The target is an RNA polymerase sigma-70 factor from Rhodobacterales, one of a family of proteins that direct bacterial RNA polymerase to promoters. The site considered here is made of helices and their adjoining loops.

Target sequence: MQSELVSLLPRLRRFAVSLTRNGPDADDLVQEACIKAMANAQDWDRSQTLDRWVFRILRNHWISELRKRQVRLGQGHVDVHETEELITTTTAEHDLAARQVMGRLAGLPPAFSSALLLVAVEGYSYKEAAEILGIPQGTVMSRISRARALLADQLSLVGGV

Starting minibinder, 63 residues: SNKELKKLKKKVFKAIKKGELKNAKIGKSLKKEAMKIVKKEDSPMAGVLLIFIYTQMPPEALQ

A model of the two together, with the target as the first chain:
């Protein structure tokens, strides 16, 4: 398990950033997900791939963190609007088009950008993404449809790169 | 790998300009190429290309 978790780290971090919109929070979230996966290895249903199980652990921990912070309803508007760290991350390359796309993704609510990442970038099915996120498949489909519409228009305006 | 990414970038943007991503076969093929690069290396540009492909593909191809 430990070596398999190490190979997942880049993917786990991308997903954590999509949820938290904050580099330090994403790093903490990845660390906690790995600790929980190793501590609860006996609870892993081997009919599911390790990556799907660990992604769900990561997401569940983030929901628990949000409840502790009480950011979900009362302060979400302020904290969600801007994460300078997501927009200015140096892991985004020098390419101006890539930086502009990352900025557009940061403008989506985390619920939409996280669903889009799981399906478009990680290659999960709608059903698999729904299981990871703990939401109905229809909700994943509607989030993806909305995210696609918003991004398609804005990517065209960026100059159709 | 950098050469592979540059080739893929050109293919994707040409396909977008021609509206070819509305063909599900072309979109799935380009998505498959981009996924191979994302899995081999941590490449933000490969992730961007996947998002471009995904936003331009027809909804029925995204099952």
């Amino acid at each position: 398990m430990q070596s398999e978790l190490v190979s997942l780290l880049p993917r786990l971090r991308r997903f954590a950033v999509s949820l938290t919109r904050n580099g330090p929070d994403a790093d903490d979230l990845v660390q906690e997900a790995c600790i929980k996966a190793m501590a609860n290895a006996q609870d892993w249903d081997r009919s599911q791939t390790l990556d799907r199980w660990v992604f769900r652990i990561l997401r569940n921990h983030w929901i628990s963190e949000l409840r502790k912070r009480q950011v979900r309803l009362g302060q979400g508007h302020v904290d969600v609007h801007e994460t300078e760290e997501l927009i200015t991350t140096t892991t985004a390359e020098h390419d101006l088009a890539a930086r502009q796309v990352m900025g557009r993704l940061a403008g989506l609510p985390p619920a939409f950008s996280s669903a889009l990442l799981l399906v478009a970038v990680e290659g999960y099915s709608y059903k698999e993404a729904a299981e990871i996120l703990g939401i109905p498949q229809g909700t994943v489909m509607s989030r993806i449809s909305r995210a696609r519409a918003l991004l398609a228009d804005q990517l065209s305006l960026v100059g159709g790169v | 790998s950098n050469k592979e990414l540059k080739k893929l970038k050109k293919k994707v943007f040409k396909a977008i300009k021609k509206g070819e991503l509305k063909n599900a076969k072309i979109g799935k093929s380009l998505k498959k190429e981009a996924m191979k690069i994302v899995k081999k290396e941590d490449s933000p540009m490969a992730g961007v290309l996947l998002i471009f492909i995904y936003t331009q593909m027809p909804p029925e191809a995204l099952q």

All structures and binding outcomes described here come from a structure prediction model, not from measurements. Each mutant of the binder is made from, and compared with, the best design so far, called the template.

## Mutant 1: L62W

The starting binder has no reliable pose on the target, so its loop residue Leu62 has no known partners. What does L62W do?

The mutation is predicted to be tolerated, with no clear gain. The pose stays uncertain, and the template is kept.

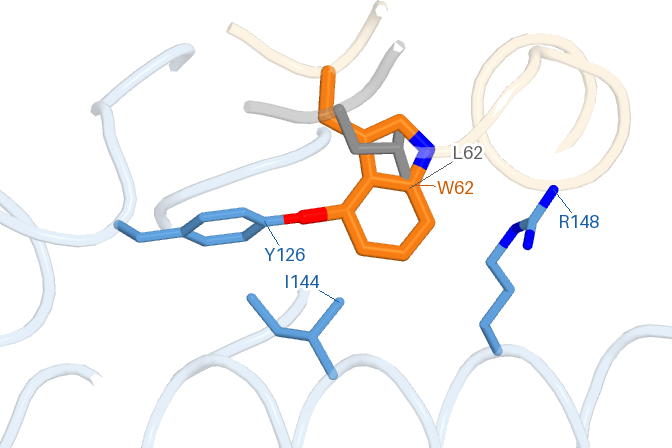
L62W near target Tyr126, Ile144 and Arg148, with the old side chain gray, the new one orange and target residues blue. Dashes in these pictures mark polar contacts in a single prediction; the text goes by what most predictions agree on, which may be fewer bonds.

## Mutant 2: K17R

Lys17, in the binder's first helix, has no assignable contacts. Does K17R matter?

Predicted binding is about the same, and the pose remains unresolved. Both side chains are long and positive, which may make them interchangeable here.

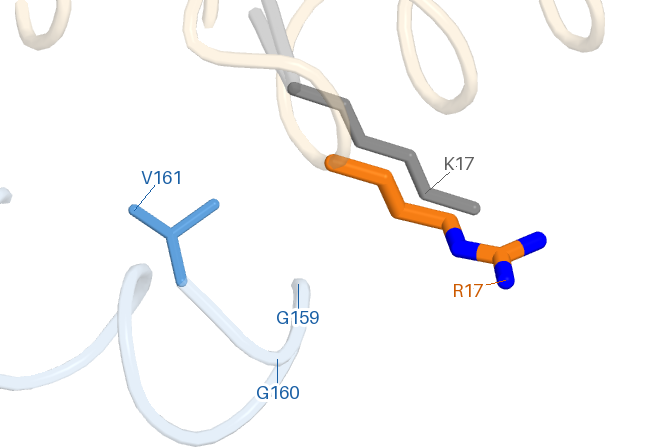
K17R near target Gly159, Gly160 and Val161.

## Mutant 3: Y54E

Tyr54 lies in the binder's third helix, its partners undefined. How does Y54E fare?

This mutant is expected to be a weaker binder. Losing the ring or adding negative charge could be responsible, but there is no dependable pose to consult.

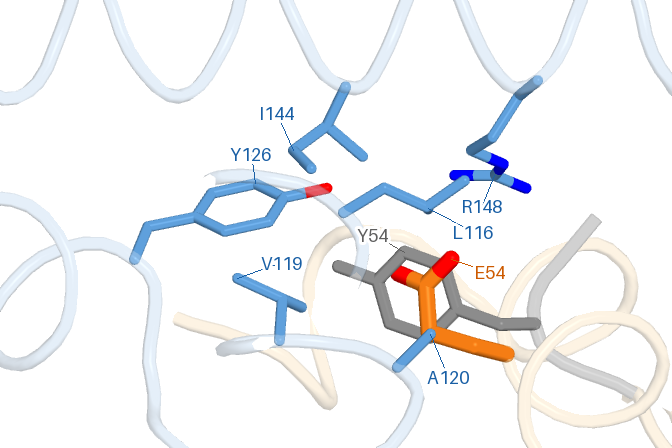
Y54E among target Leu116, Tyr126, Ile144 and Arg148.

## Mutant 4: L62Q

What if L62Q makes the binder's loop residue Leu62, with its unknown contacts, polar?

The result is a predicted loss, with no settled pose. Since tryptophan is tolerated, this position may prefer a hydrophobic side chain.

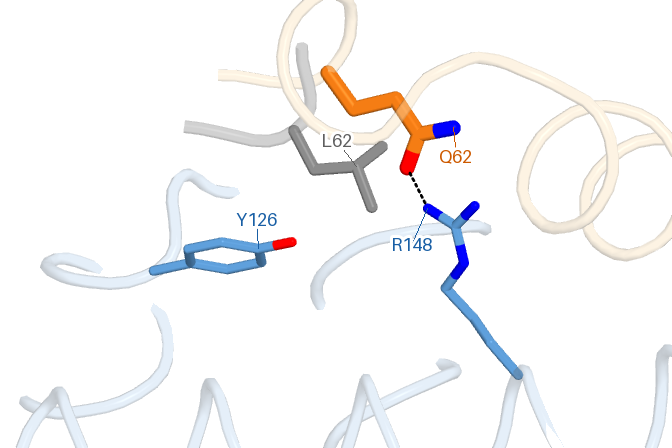
L62Q near target Tyr126 and Arg148.

## Mutant 5: I51Y

Ile51, in the binder's third helix, has no established partners. What follows from I51Y?

The modelled interaction gets weaker. No trustworthy contacts explain this, though tyrosine may be too bulky or too polar here.

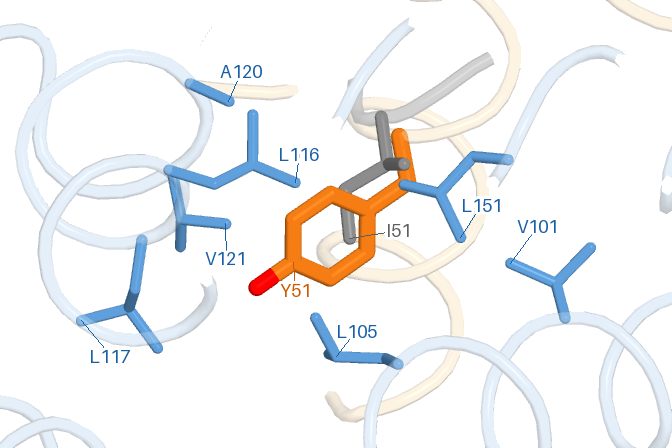
I51Y among target Val101, Leu105, Leu116 and Val121.

## Mutant 6: D42W+Y54Q

Neither the binder's loop residue Asp42 nor its helical Tyr54 has defined contacts. What does D42W+Y54Q do?

The pair is predicted to be damaging, and the pose stays uncertain. Removing Tyr54 again accompanies a loss, but neither mutation can be blamed alone.

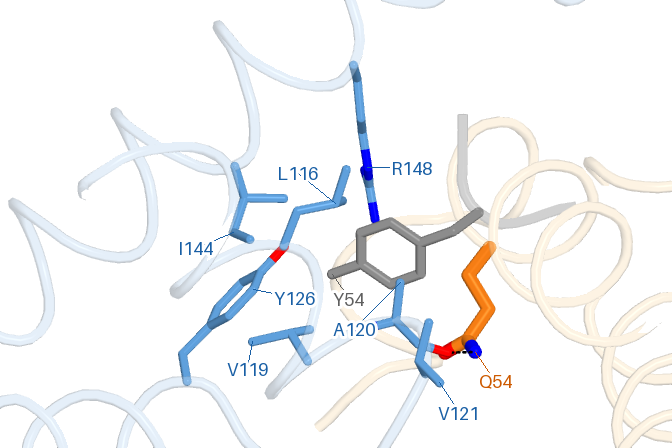
Y54Q among target Leu116, Tyr126, Ile144 and Arg148.

## Mutant 7: T55D

The partners of Thr55, in the binder's third helix, are unknown. How does T55D compare?

It brings a predicted loss. With no reliable pose, aspartate's charge and poor helix propensity are only possible explanations.

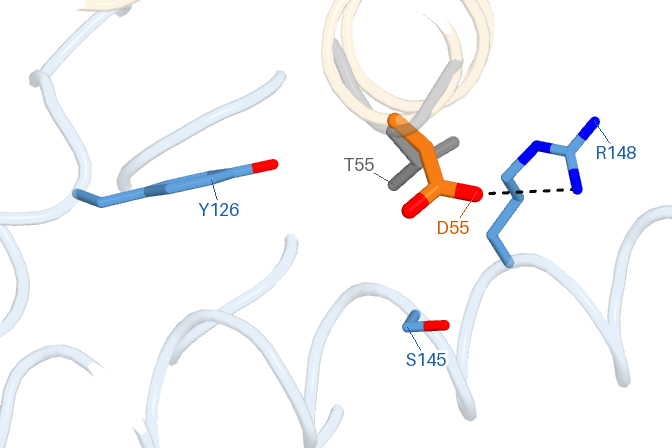
T55D near target Tyr126, Ser145 and Arg148, with the old binder laid onto the new pose.

## Mutant 8: Q56L

Gln56, also in the binder's third helix, has no defined contacts. What does Q56L change?

The modelled interaction gets stronger, and this mutant replaces the starting design as the template. The binder now has a credible pose, with Leu56 against target Leu155. Pairing two nonpolar side chains probably helps anchor the helix.

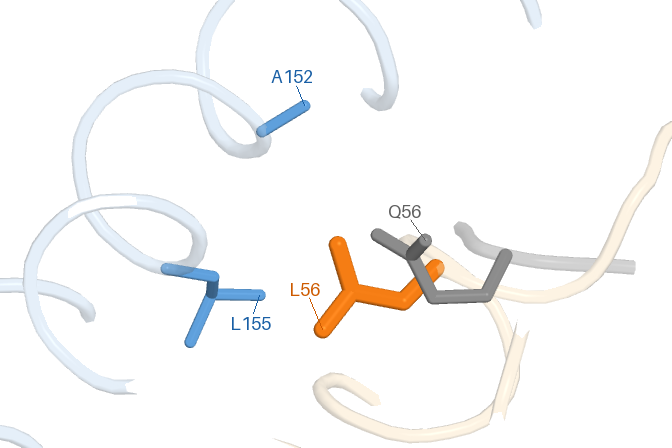
Q56L beside target Ala152 and Leu155.

## Mutant 9: V48L

Val48, in the binder's third helix, only grazes target Ala98 and Met102. What comes of V48L?

Predicted binding hardly moves, so the template keeps valine. Leu48 rests more fully against both residues, but closer packing here apparently adds little.

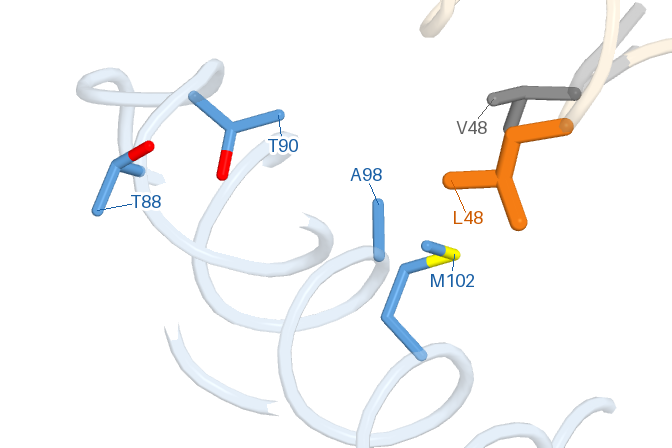
V48L beside target Ala98 and Met102.

## Mutant 10: V38K

Val38, in the binder's second helix, lightly brushes target Val121. How does V38K fare?

It gives a large predicted gain and joins the template. Lys38 lies against target Val121 and forms a salt bridge with Glu122, while binder Phe13 loses contact with target Val158. Lysine's hydrocarbon stem and charged tip suit these adjacent nonpolar and acidic residues, which likely outweighs repulsion from nearby target Arg11 and Arg14.

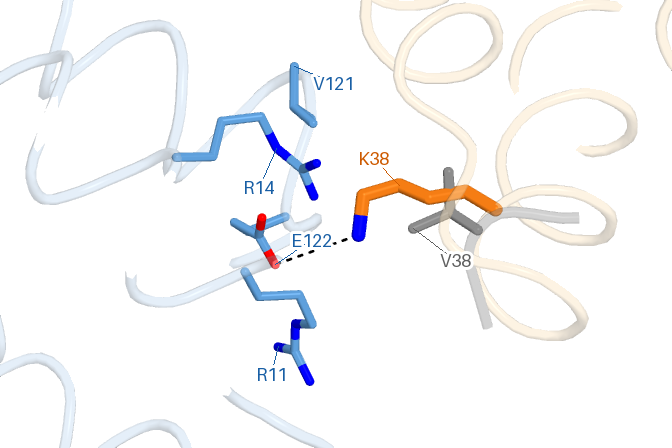
V38K with target Arg11, Arg14, Val121 and Glu122.

## Mutant 11: K31Y

Lys31, in the binder's second helix, makes no lasting contact with the target. What does K31Y do?

The mutant is expected to be a stronger binder and becomes the template. Tyr31 sits against target Ala120 and hydrogen-bonds to the backbone of Val119 and Ala120, so both ring and hydroxyl probably contribute. Elsewhere, binder Tyr54 meets target Ile144, and binder Asp42 nears the like-charged target Glu122.

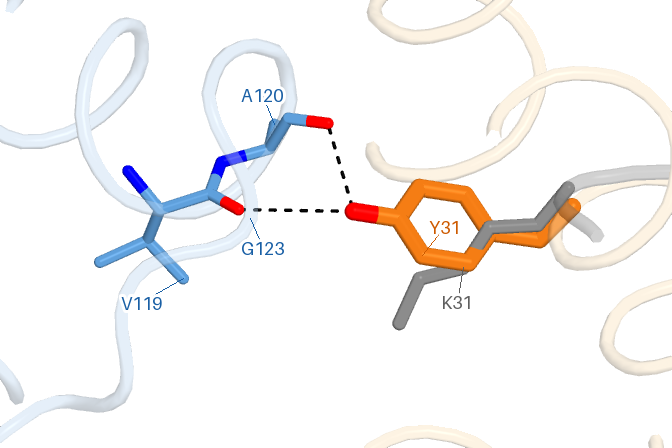
K31Y beside target Val119, Ala120 and Gly123.

## Mutant 12: I51N

In this template, Ile51 of the binder's third helix leans on target Val121. What is the effect of I51N?

The mutation is predicted to be damaging and is dropped. Asn51 touches target Leu105 instead, likely leaving a polar amide in oily surroundings. Binder Lys38 and Asp42 each shed a like-charged neighbor, evidently without compensating.

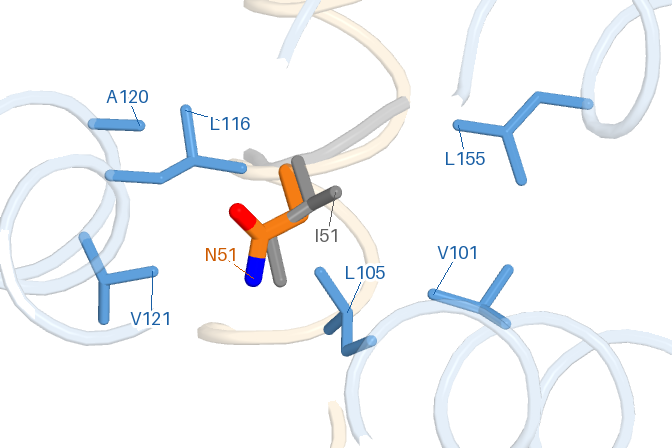
I51N among target Val101, Leu105, Leu116 and Val121.

## Mutant 13: T55V

Thr55, in the binder's third helix, nestles against target Arg148, Leu151, Ala152 and Leu155, with a backbone hydrogen bond to Arg148. Does T55V make a difference?

It is predicted to be tolerated, leaving the template unchanged. Val55 keeps all these contacts, and binder Ile51 reaches target Leu105. Threonine's compact, branched shape seems to matter more than its hydroxyl.

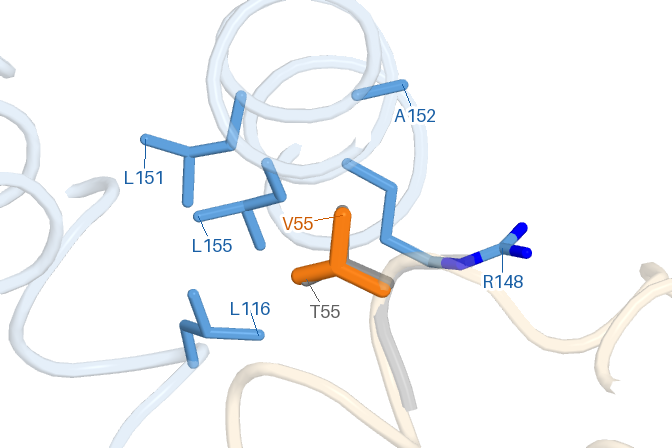
T55V among target Arg148, Leu151, Ala152 and Leu155.

## Mutant 14: F13Y

Phe13, in the binder's first helix, rests on target His94. What happens with F13Y?

The modelled interaction is about as strong, and phenylalanine stays. Tyr13 hydrogen-bonds to target Asp95 and touches both it and Val158. Binder Lys17 replaces Ile16 against target Gly159, while binder Pro44 and Ile51 pick up contacts. The rearrangement may simply trade interactions of similar worth.

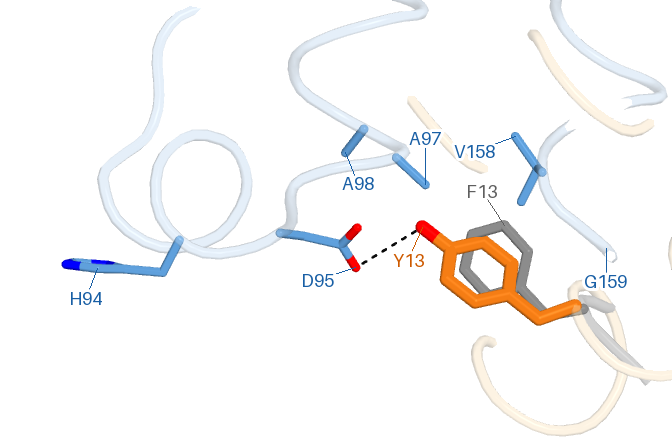
F13Y near target His94, Asp95 and Val158.

## Mutant 15: Y31V

Tyr31, in the binder's second helix, touches target Ala120 and hydrogen-bonds to the backbone there and at Val119. How does Y31V compare?

A predicted loss follows, so tyrosine stays. Val31 holds no steady contact, and binder Tyr54 parts from target Ile144. Valine is probably too short to reach, and its side chain cannot hydrogen-bond.

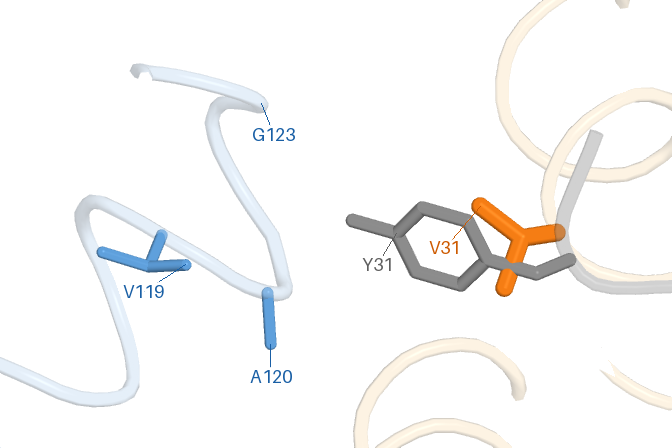
Y31V near target Val119, Ala120 and Gly123.

## Mutant 16: V48A+F52Q

In the binder's third helix, Val48 now contacts target Ala98, Val101 and Met102, while Phe52 contacts target Val101, Leu155 and Val158. What does V48A+F52Q do?

The pair is predicted to be advantageous and is carried forward. Ala48 keeps valine's partners, and Gln52 hydrogen-bonds to the backbone of target Leu155 and Val158. Among other shifts, binder Lys38 gains a hydrogen bond to the backbone of target Val121, while binder Thr55 loses its own to target Arg148. Reduced bulk and new polar contacts may seat the helix better, but neither mutation is tested alone.

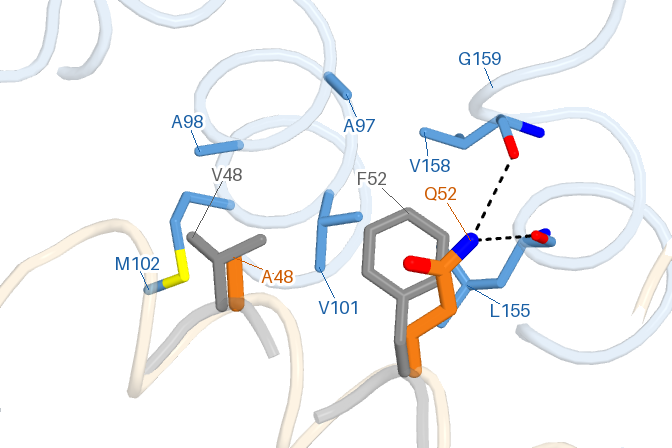
V48A+F52Q among target Ala98, Val101, Met102, Leu155 and Val158.

## What the target wants

The best design is Q56L+V38K+K31Y+V48A+F52Q, a large predicted gain over the start, with a confidently modelled interface.

Its sequence: SNKELKKLKKKVFKAIKKGELKNAKIGKSLYKEAMKIKKKEDSPMAGALLIQIYTLMPPEALQ

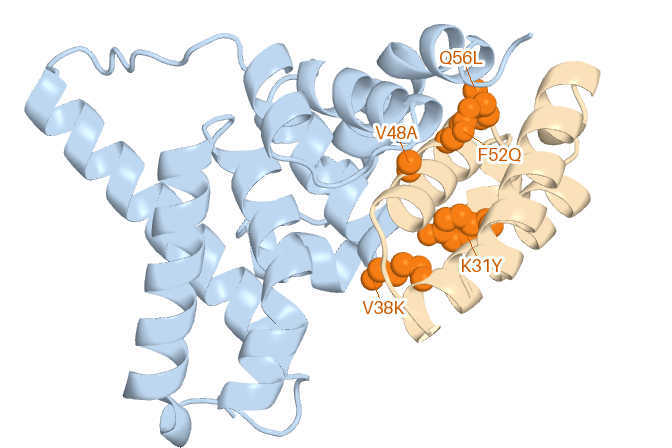
The whole final complex, with the target pale blue, the binder pale orange and side chains that differ from the start as orange spheres.

The predictions favor a largely nonpolar face on the binder's third helix. Aliphatic Ile51 meets target Val101, Leu105, Leu116 and Val121, while Leu56 covers target Ala152 and Leu155. Tyr54 lays its ring against target Leu116 and Ile144 and hydrogen-bonds to target Tyr126. Position 55 suits compact, uncharged threonine or valine, and a small Ala48 is favored together with a Gln52 that reaches the target's backbone.

On the binder's second helix, the predictions favor lysine at 38, paired with target Glu122, and tyrosine at 31, bonded to the backbone of target Ala120.

They disfavor tyrosine or asparagine at binder position 51, glutamate at 54, aspartate at 55, glutamine at 56 or 62, and valine at 31. Extra contacts alone, as with binder Leu48 or Tyr13, need not bring a predicted gain.